# Minibinder substitutions against a Streptomyces PEGA domain-containing protein

Target, a PEGA domain-containing protein from an unclassified Streptomyces: MASASGTIVISRVPEAAFMAMAFKVRIDGVVAGKVRISSTVEFPVTPGMHRLQVTIGFYASIPVTIDVQPGGRYELTTGTGAYLDSFFRPKRYLVVAG

Starting binder: QTEEEREEALEYIYIARFQFPVGMQYFSRLPNQGAEIERARAEYQRRLDEVIARGGTPDELKDRLLRVLRDLRRYGRAVQ

In silico complex, binder last:
């Protein structure tokens, strides 16, 4: 039985915020890698449910859940969101959208 | 300290140096409290400079920055 992995693709939008720092990409709570400004990274994952979140320091995105099909490709973008969230809602300041 | 811990500390220093001061510009848009807002901005900046200069473990940096954030939320209450 060949393991037919899927692929999660994260593209970080160009913006000024955190230009010099990479976001940590967390899959199922584990840092799988990092994504820098204006860059795209790919993560092979097993089929099934996966939780995806990006973080830097105490800033985070709301986790998104993806039901990965064998061979599936899931393209998402990331960046910072609403300016005031960096003060009042740091755990949603970063954004992941598909 | 591990490389992961050093990297996390640098993330918090980056937040203190670059992210929090940008956020403080928000207070310049509030209806006028002039000198009070400027004193708050100066005190906030002094605390951020101290976090940067003092350094520490990631948990120590996080805790100090979260205290600064808590106090900033008190000043920004009128925004919400």
């Amino acid at each position: 039985m060949a393991s037919a992995s899927g692929t999660i693709v994260i593209s970080r939008v160009p913006e000024a915020a955190f230009m010099a720092m990479a976001f940590k990409v967390r899959i199922d709570g584990v840092v799988a890698g990092k994504v820098r400004i204006s860059s795209t990274v790919e993560f092979p994952v097993t089929p099934g449910m996966h939780r995806l979140q990006v973080t830097i320091g105490f800033y985070a995105s709301i986790p998104v859940t993806i039901d990965v099909q064998p061979g599936g490709r899931y393209e998402l973008t990331t960046g910072t969101g609403a300016y005031l969230d960096s003060f009042f809602r740091p755990k949603r300041y970063l954004v992941v959208a598909g | 300290q591990t490389e992961e811990e050093r990297e996390e500390a640098l993330e918090y220093i980056y937040i203190a140096r670059f992210q929090f001061p940008v956020g403080m510009q928000y207070f310049s848009r509030l209806p006028n409290q002039g000198a009070e807002i400027e004193r708050a901005r100066a005190e906030y900046q002094r605390r951020l400079d101290e976090v940067i200069a003092r350094g520490g473990t990631p948990d120590e940096l996080k805790d100090r920055l979260l205290r600064v954030l808590r106090d900033l939320r008190r000043y920004g209450r009128a925004v919400q």

All structures and outcomes here came from computer predictions, not lab measurements.

## Y14L + L72F

The binder's Tyr14, in helix 1, lay against target Phe18 and Met21, while its Leu72, in helix 3, met target Phe87. The prediction flagged a possible affinity loss, so the starting design remained the baseline.

Leu14 kept only Met21, Phe72 just grazed Phe87, and binder Glu11 and Gln19 lost hydrogen bonds. The rigid ring may have fitted beside Phe87 less well than leucine, though neither substitution was tested alone.

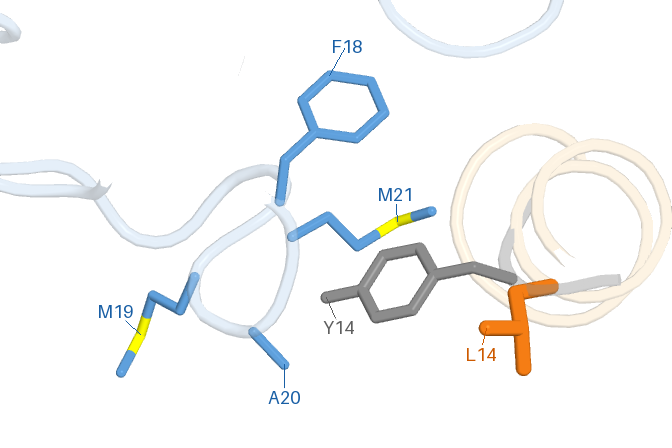
Y14L near target Phe18 and Met21, with the old side chain gray, the new one orange and target residues blue. The close-ups each come from a single predicted structure, whose polar contacts are dashed; the text goes by what most predictions agree on, which may be fewer bonds.

## E11S + F20V + Y26F + L66F

Binder Glu11 formed a salt bridge with target Lys24 and touched Met21, Ile56 and the Gly57 backbone. The binder's Phe20 and Leu66 met target Phe58, and its Tyr26 met Tyr83 and Leu84.

Versus the baseline, this mutant was predicted to be a far weaker binder. It could not be placed reliably on the target. Serine is short and uncharged, so losing the salt bridge was one plausible cause.

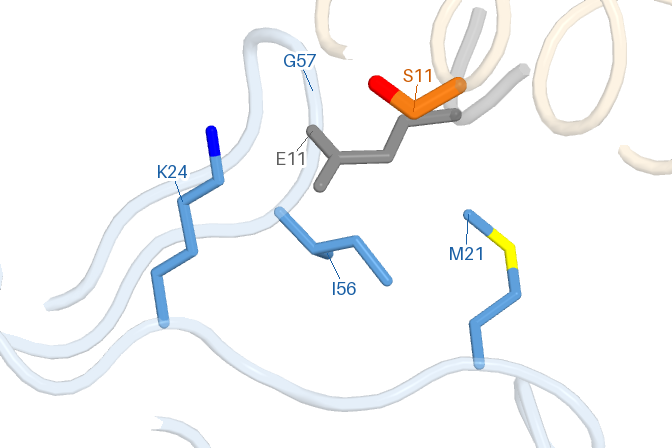
E11S with target Met21, Lys24, Ile56 and Gly57.

## F20H + V22T + L72F

On the binder, Phe20 contacted target Phe58, Val22 brushed Tyr83, and Leu72 contacted Phe87. Following these substitutions, modelled binding was much weaker.

No dependable complex emerged. Histidine and threonine brought polar atoms toward an aromatic surface, where burying them without partners could have been costly.

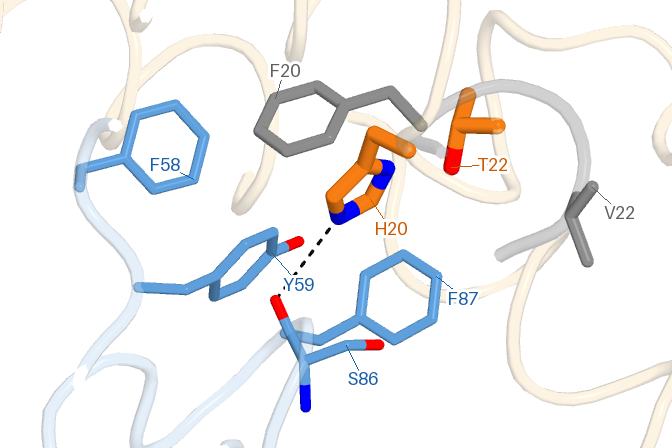
F20H + V22T near target Phe58, Tyr59, Ser86 and Phe87.

## E7R + L10P + R29E + L72M

Binder Glu7 paired with target Lys34, Leu10 grazed target Met21, and Leu72 met target Phe87. Binder Arg29 had no lasting contact. This mutant was flagged for a possible large loss of predicted affinity.

Its position on the target was uncertain. Arg7 would repel the lysine that glutamate had attracted, and Pro10 would remove a backbone hydrogen bond within helix 1. Either might have been enough.

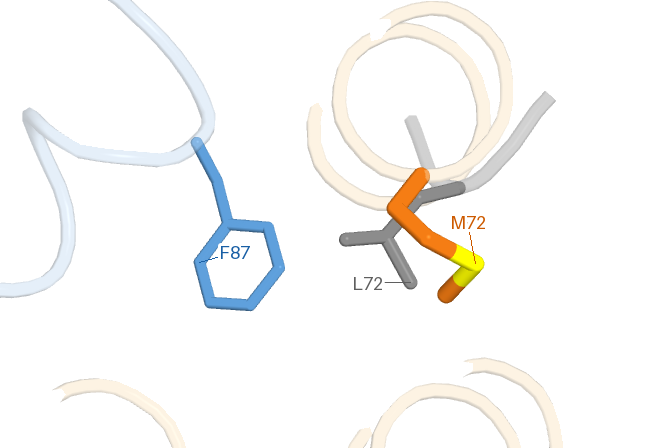
L72M beside target Phe87.

## Q1M + R29Y

Neither the binder's N-terminal Gln1 nor Arg29 in helix 1 consistently touched the target. Versus the baseline, this mutant was probably the stronger binder in the model, and it became the new baseline.

Met1 and Tyr29 made no persistent contacts either, leaving the gain unexplained.

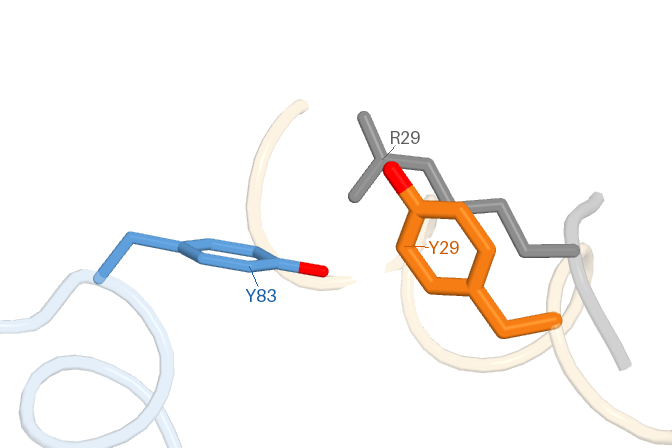
R29Y near target Tyr83.

## I15L + Q25T

Binder Ile15 sat against target Phe18 and Tyr59, whereas binder Gln25 lay outside the interface. Following the two substitutions, the binder was expected to bind far more weakly.

No reliable binding mode was found. Leucine has isoleucine's size but branches farther from the backbone, so the site may have depended on shape. Threonine, a poor helix former, could also have hurt.

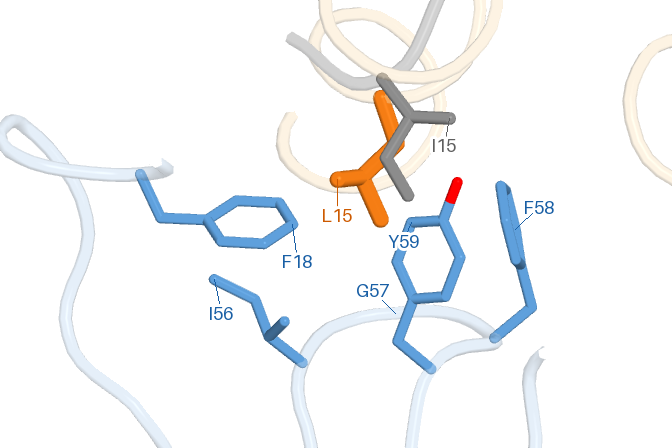
I15L among target Phe18, Ile56, Gly57, Phe58 and Tyr59.

## E7Y + L10A + Y29L + L66Y

The binder's Glu7 bridged to target Lys34, its Leu10 brushed Met21, and its Leu66 met Phe58. Binder Tyr29 had no regular partner. The prediction flagged a possible steep drop in affinity.

The complex was too uncertain to read. Like arginine earlier, Tyr7 could not supply a negative charge for Lys34, although the accompanying substitutions prevented firm attribution.

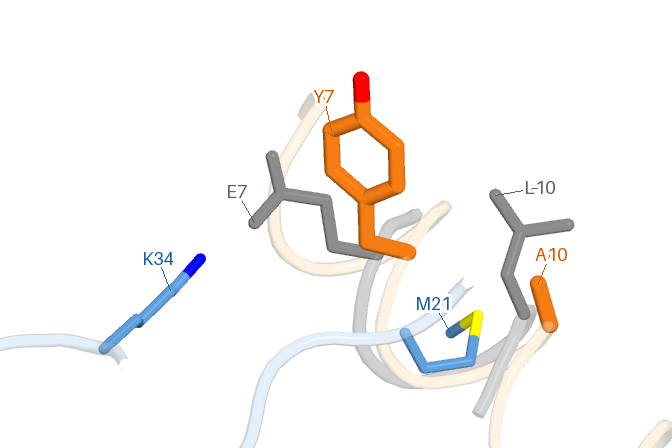
E7Y + L10A near target Met21 and Lys34, with the mutant laid onto the earlier design's pose.

## Y26H + Y29I

In this baseline, binder Tyr26 rested on target Leu84, and binder Tyr29 stayed clear of the target. The mutant was predicted to be much the weaker binder.

His26 touched target Tyr83 instead, Ile29 made no lasting contact, and binder Arg73 stopped leaning on target Phe87. The smaller, more polar ring perhaps covered this hydrophobic patch poorly.

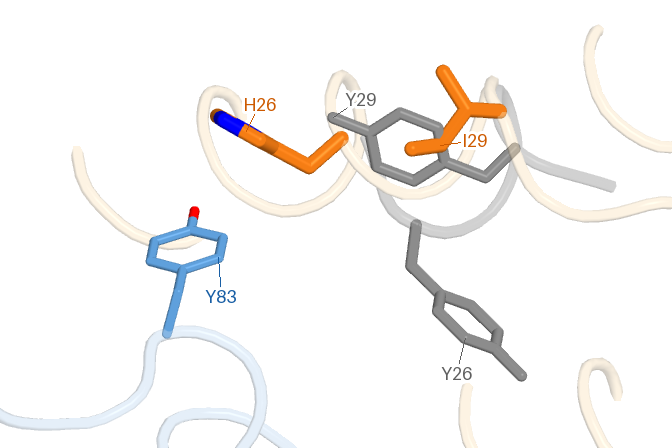
Y26H + Y29I near target Tyr83, with the old binder laid onto the new pose.

## Y14I + R54A + L66E + A78R

Binder Tyr14 contacted target Phe18 and Met21, and binder Leu66 contacted Phe58. The binder's Arg54 (helix 2) and Ala78 (helix 3) were outside the interface. Following these substitutions, computed binding was stronger, and this mutant became the baseline.

The binder shifted. Ile14 only skimmed Met21, but neighboring Ile15 gained target Met21, Ile56 and Phe58. Glu66 still met Phe58, presumably through its methylene groups, while binder Glu11 and Gln19 lost hydrogen bonds. Better seating of Ile15 might have helped, but it also gained contacts in the weaker Y14L + L72F mutant, so that was at most a partial explanation.

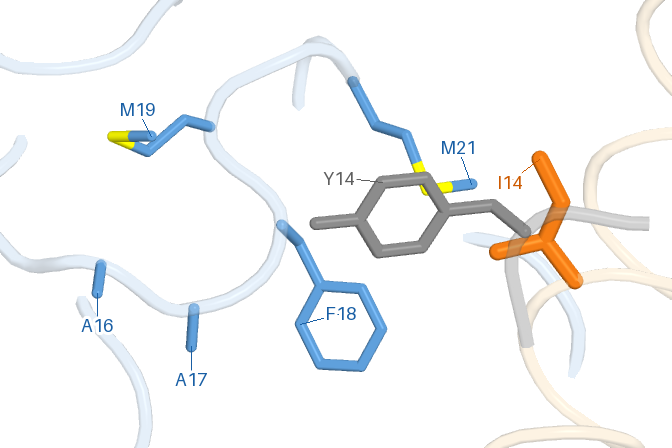
Y14I beside the target stretch from Ala16 to Met21.

## E4D + Y29Q + Y75F

None of binder Glu4, Tyr29 or Tyr75 held a regular contact with the target. The model flagged a possible affinity gain, and all three substitutions entered the baseline.

The replacements also stayed off the interface, so contacts offered no explanation.

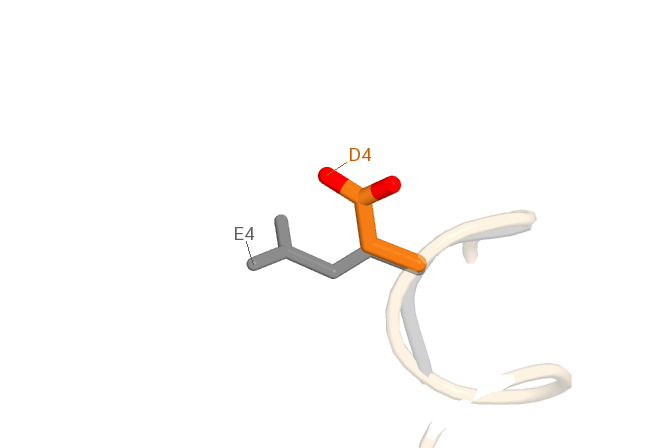
E4D, with no target residue close enough to draw.

## F18H + Q19S

The binder's own Phe18 touched target Phe18 and Ser86. Binder Gln19 lay against target Tyr59 and Phe87 and hydrogen-bonded to the Ser86 backbone. Versus the baseline, this mutant was probably an equally good binder in the model, and it was not carried forward.

His18 met target Phe18 and Tyr59. Ser19 lost the aromatic contacts but kept the hydrogen bond, while binder Val22 and Arg73 picked up target Leu84 and Phe88, respectively. The trades apparently balanced.

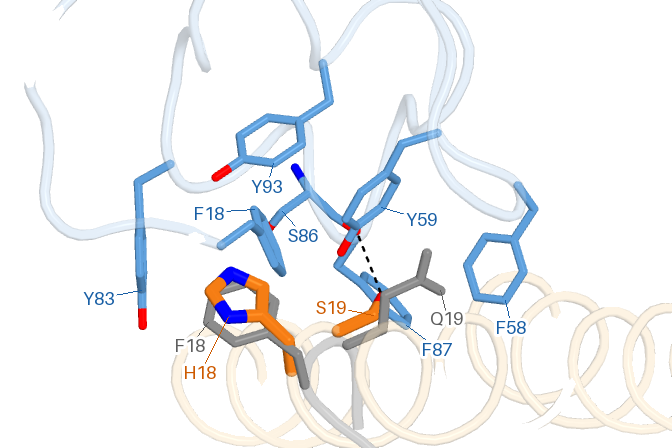
F18H + Q19S near target Phe18, Tyr59, Ser86 and Phe87.

## Y12H + E66F + L72F

Binder Tyr12 covered target Gly57 and Phe58, Glu66 met target Phe58, and Leu72 met target Phe87. Following these substitutions, predicted binding was much weaker.

His12 kept tyrosine's partners, but neither new phenylalanine held a contact, and binder Leu65 lost Phe58. Bulky rings on helix 3 seemed to fit poorly, consistent with the earlier aromatic substitutions at 66 and 72.

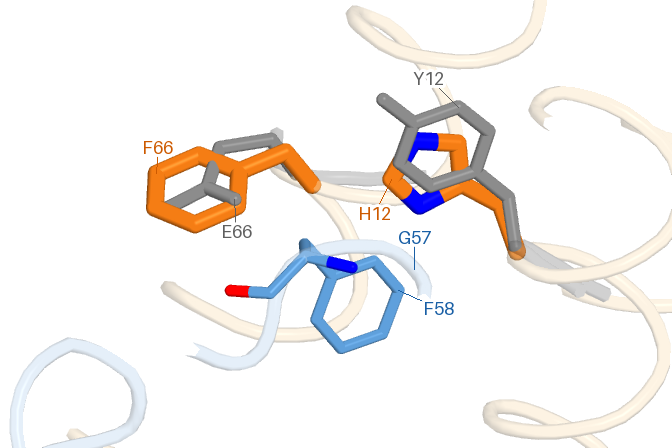
Y12H + E66F beside target Gly57 and Phe58.

## L69K + R73Q

Binder Leu69 only brushed target Phe58. Binder Arg73 lay against target Phe87 and Pro90 and hydrogen-bonded to the Phe87 backbone. The prediction flagged a possible no-op for affinity, and the baseline stayed.

Lys69 reached Phe87, probably using its hydrocarbon stem. Gln73 lost Pro90 but kept both interactions with Phe87, suggesting that a neutral hydrogen-bond donor could serve there.

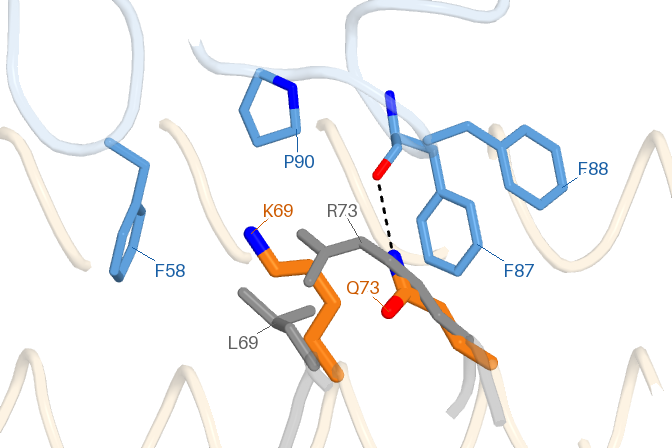
L69K + R73Q near target Phe58, Phe87, Phe88 and Pro90.

## A16L + V22W

Binder Ala16 grazed target Phe58, and binder Val22 sat against Tyr83 and Phe87. Versus the baseline, this mutant was expected to be a far weaker binder.

Leu16 contacted Phe58, while Trp22 kept Tyr83, added a backbone hydrogen bond to it and lost Phe87. The binder moved, gaining some contacts, but its Phe18 left target Phe18 and Ser86, and its Gln19 lost the Ser86 hydrogen bond. The added bulk likely displaced helix 1.

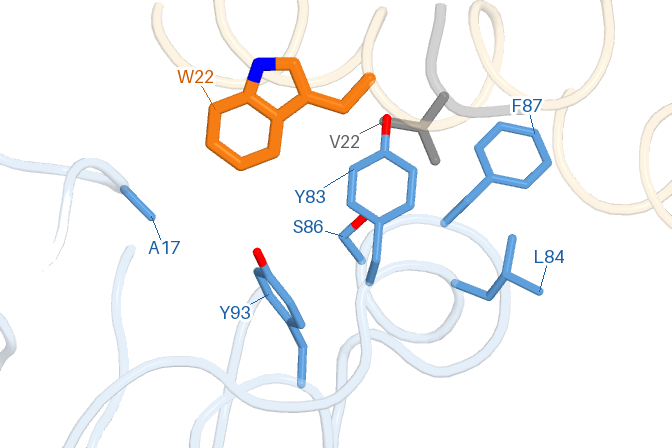
V22W near target Tyr83, Leu84, Ser86 and Phe87.

## P21R + V79L

Binder Pro21 in helix 1 and Val79 in helix 3 had no consistent target partners. Following the substitutions, modelled binding was about as strong as before, and neither was kept.

Both new side chains remained off the interface, which may explain the tolerance, although binder Gln19 lost its hydrogen bond to target Ser86.

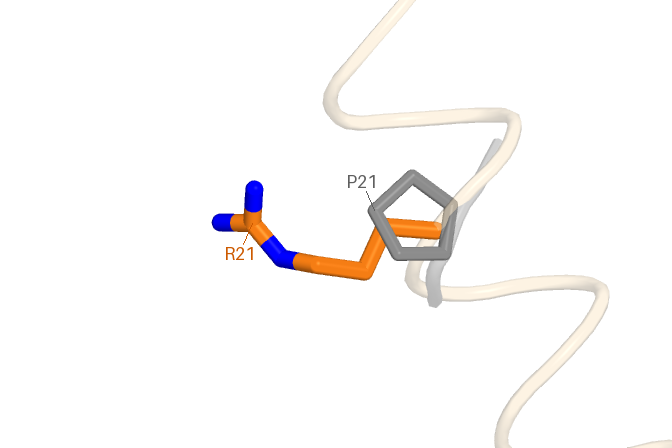
P21R, with no target residue near enough to show.

## I14M + Q33G + A42V + R78A

Binder Ile14 skimmed target Met21. The binder's Gln33 (in a loop), Ala42 (helix 2) and Arg78 made no lasting contacts. The model flagged a possible large affinity loss.

Met14 engaged Met21 more fully, but the binder shifted. Its Phe18 lost target Phe18 and Ser86, and its Gln19 traded Tyr59 for target Phe18. The longer side chain may have changed the seating, or the distant substitutions may have altered the fold.

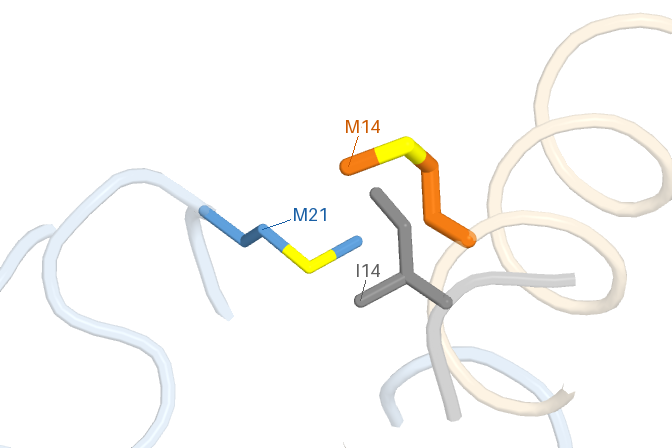
I14M beside target Met21.

## Q19D + M24Q + G34A

Binder Gln19 touched target Tyr59 and Phe87 and bonded to the Ser86 backbone, while binder Met24 and Gly34 were outside the interface. Versus the baseline, this mutant was predicted to bind far more weakly.

It had no trustworthy placement. Unlike glutamine or the tolerated serine, charged aspartate cannot donate a side-chain hydrogen bond, and it would be costly to bury among aromatic rings. That was a plausible cause, though not isolated.

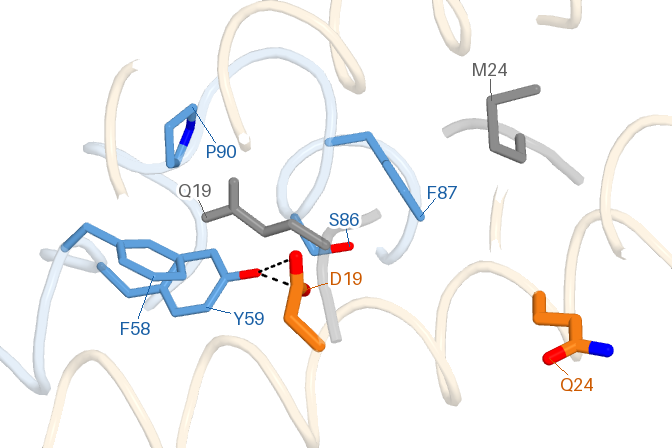
Q19D + M24Q near target Phe58, Tyr59, Ser86, Phe87 and Pro90.

## I15G + L72Q

Binder Ile15 nestled among target Met21, Ile56, Gly57, Phe58 and Tyr59, and binder Leu72 met Phe87. Following these substitutions, expected binding was far weaker.

The model could not settle on a complex. Glycine probably emptied the hydrophobic site and loosened the helix, while glutamine put a polar amide beside Phe87.

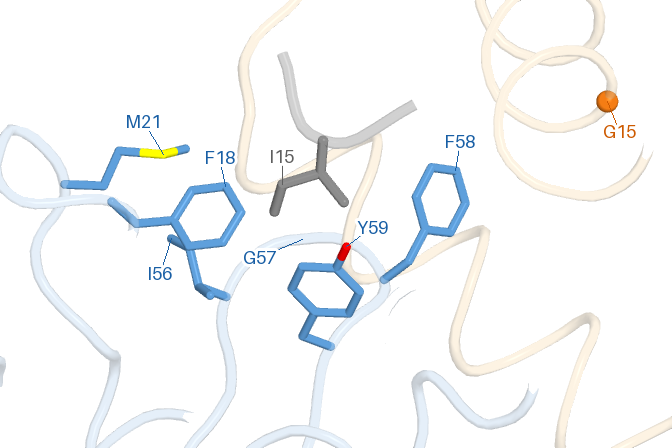
I15G near target Phe18, Met21 and Ile56 through Tyr59, with the mutant laid onto the earlier design's pose.

## V22A + Y26F + L65G

The binder's Val22 met target Tyr83 and Phe87, its Tyr26 met Leu84 and Phe88, and its Leu65 met Phe58. The prediction flagged a possible severe affinity loss.

No credible arrangement emerged. Alanine and glycine likely stripped hydrophobic cover from both aromatic patches, and the effect of losing Tyr26's hydroxyl could not be separated out.

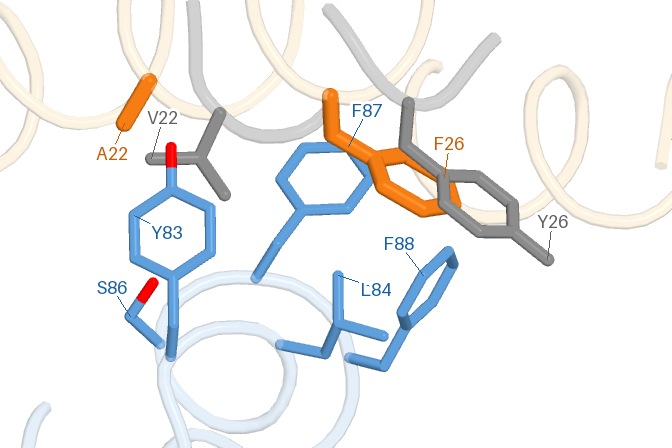
V22A + Y26F near target Tyr83, Leu84, Ser86, Phe87 and Phe88.

## The final design and what the predictions favored

The best design was the baseline reached with E4D + Y29Q + Y75F. Relative to the start it carried Q1M + E4D + Y14I + R29Q + R54A + L66E + Y75F + A78R, and it was predicted to bind far more strongly, with a confidently modelled interface.

Final binder: MTEDEREEALEYIIIARFQFPVGMQYFSQLPNQGAEIERARAEYQRRLDEVIAAGGTPDELKDRLERVLRDLRRFGRRVQ

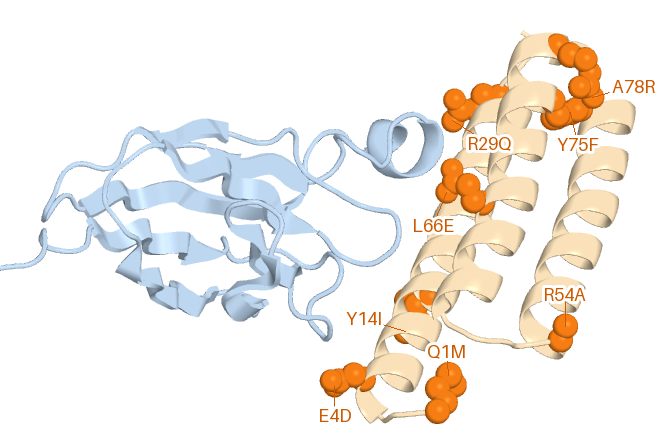
The final complex, with the target pale blue, the binder pale orange and side chains that differ from the start as orange spheres.

The predictions favored close-fitting hydrophobic cover of two target patches. Around target Phe58, binder Ile15 sat in the Met21 and Ile56 to Tyr59 site, supported by Tyr12, Lys62, Leu65 and Glu66. Across target Tyr83, Leu84, Phe87 and Phe88, the binder supplied compact Val22, aromatic Tyr26 and Phe27, and aliphatic Leu72. Between the patches, a ring at binder position 18 met target Phe18.

The favored polar contacts were acidic binder residues at 7 and 11, facing target Lys34 and Lys24, and hydrogen-bond donors at 19 and 73, facing the Ser86 and Phe87 backbone.

Because substitutions always came in groups, the warnings are tentative. The predictions argued against removing those acids, replacing Ile15, Val22, Tyr26 or Leu72, putting aspartate at 19 or a ring at 66, and introducing proline or glycine at helical positions facing the target.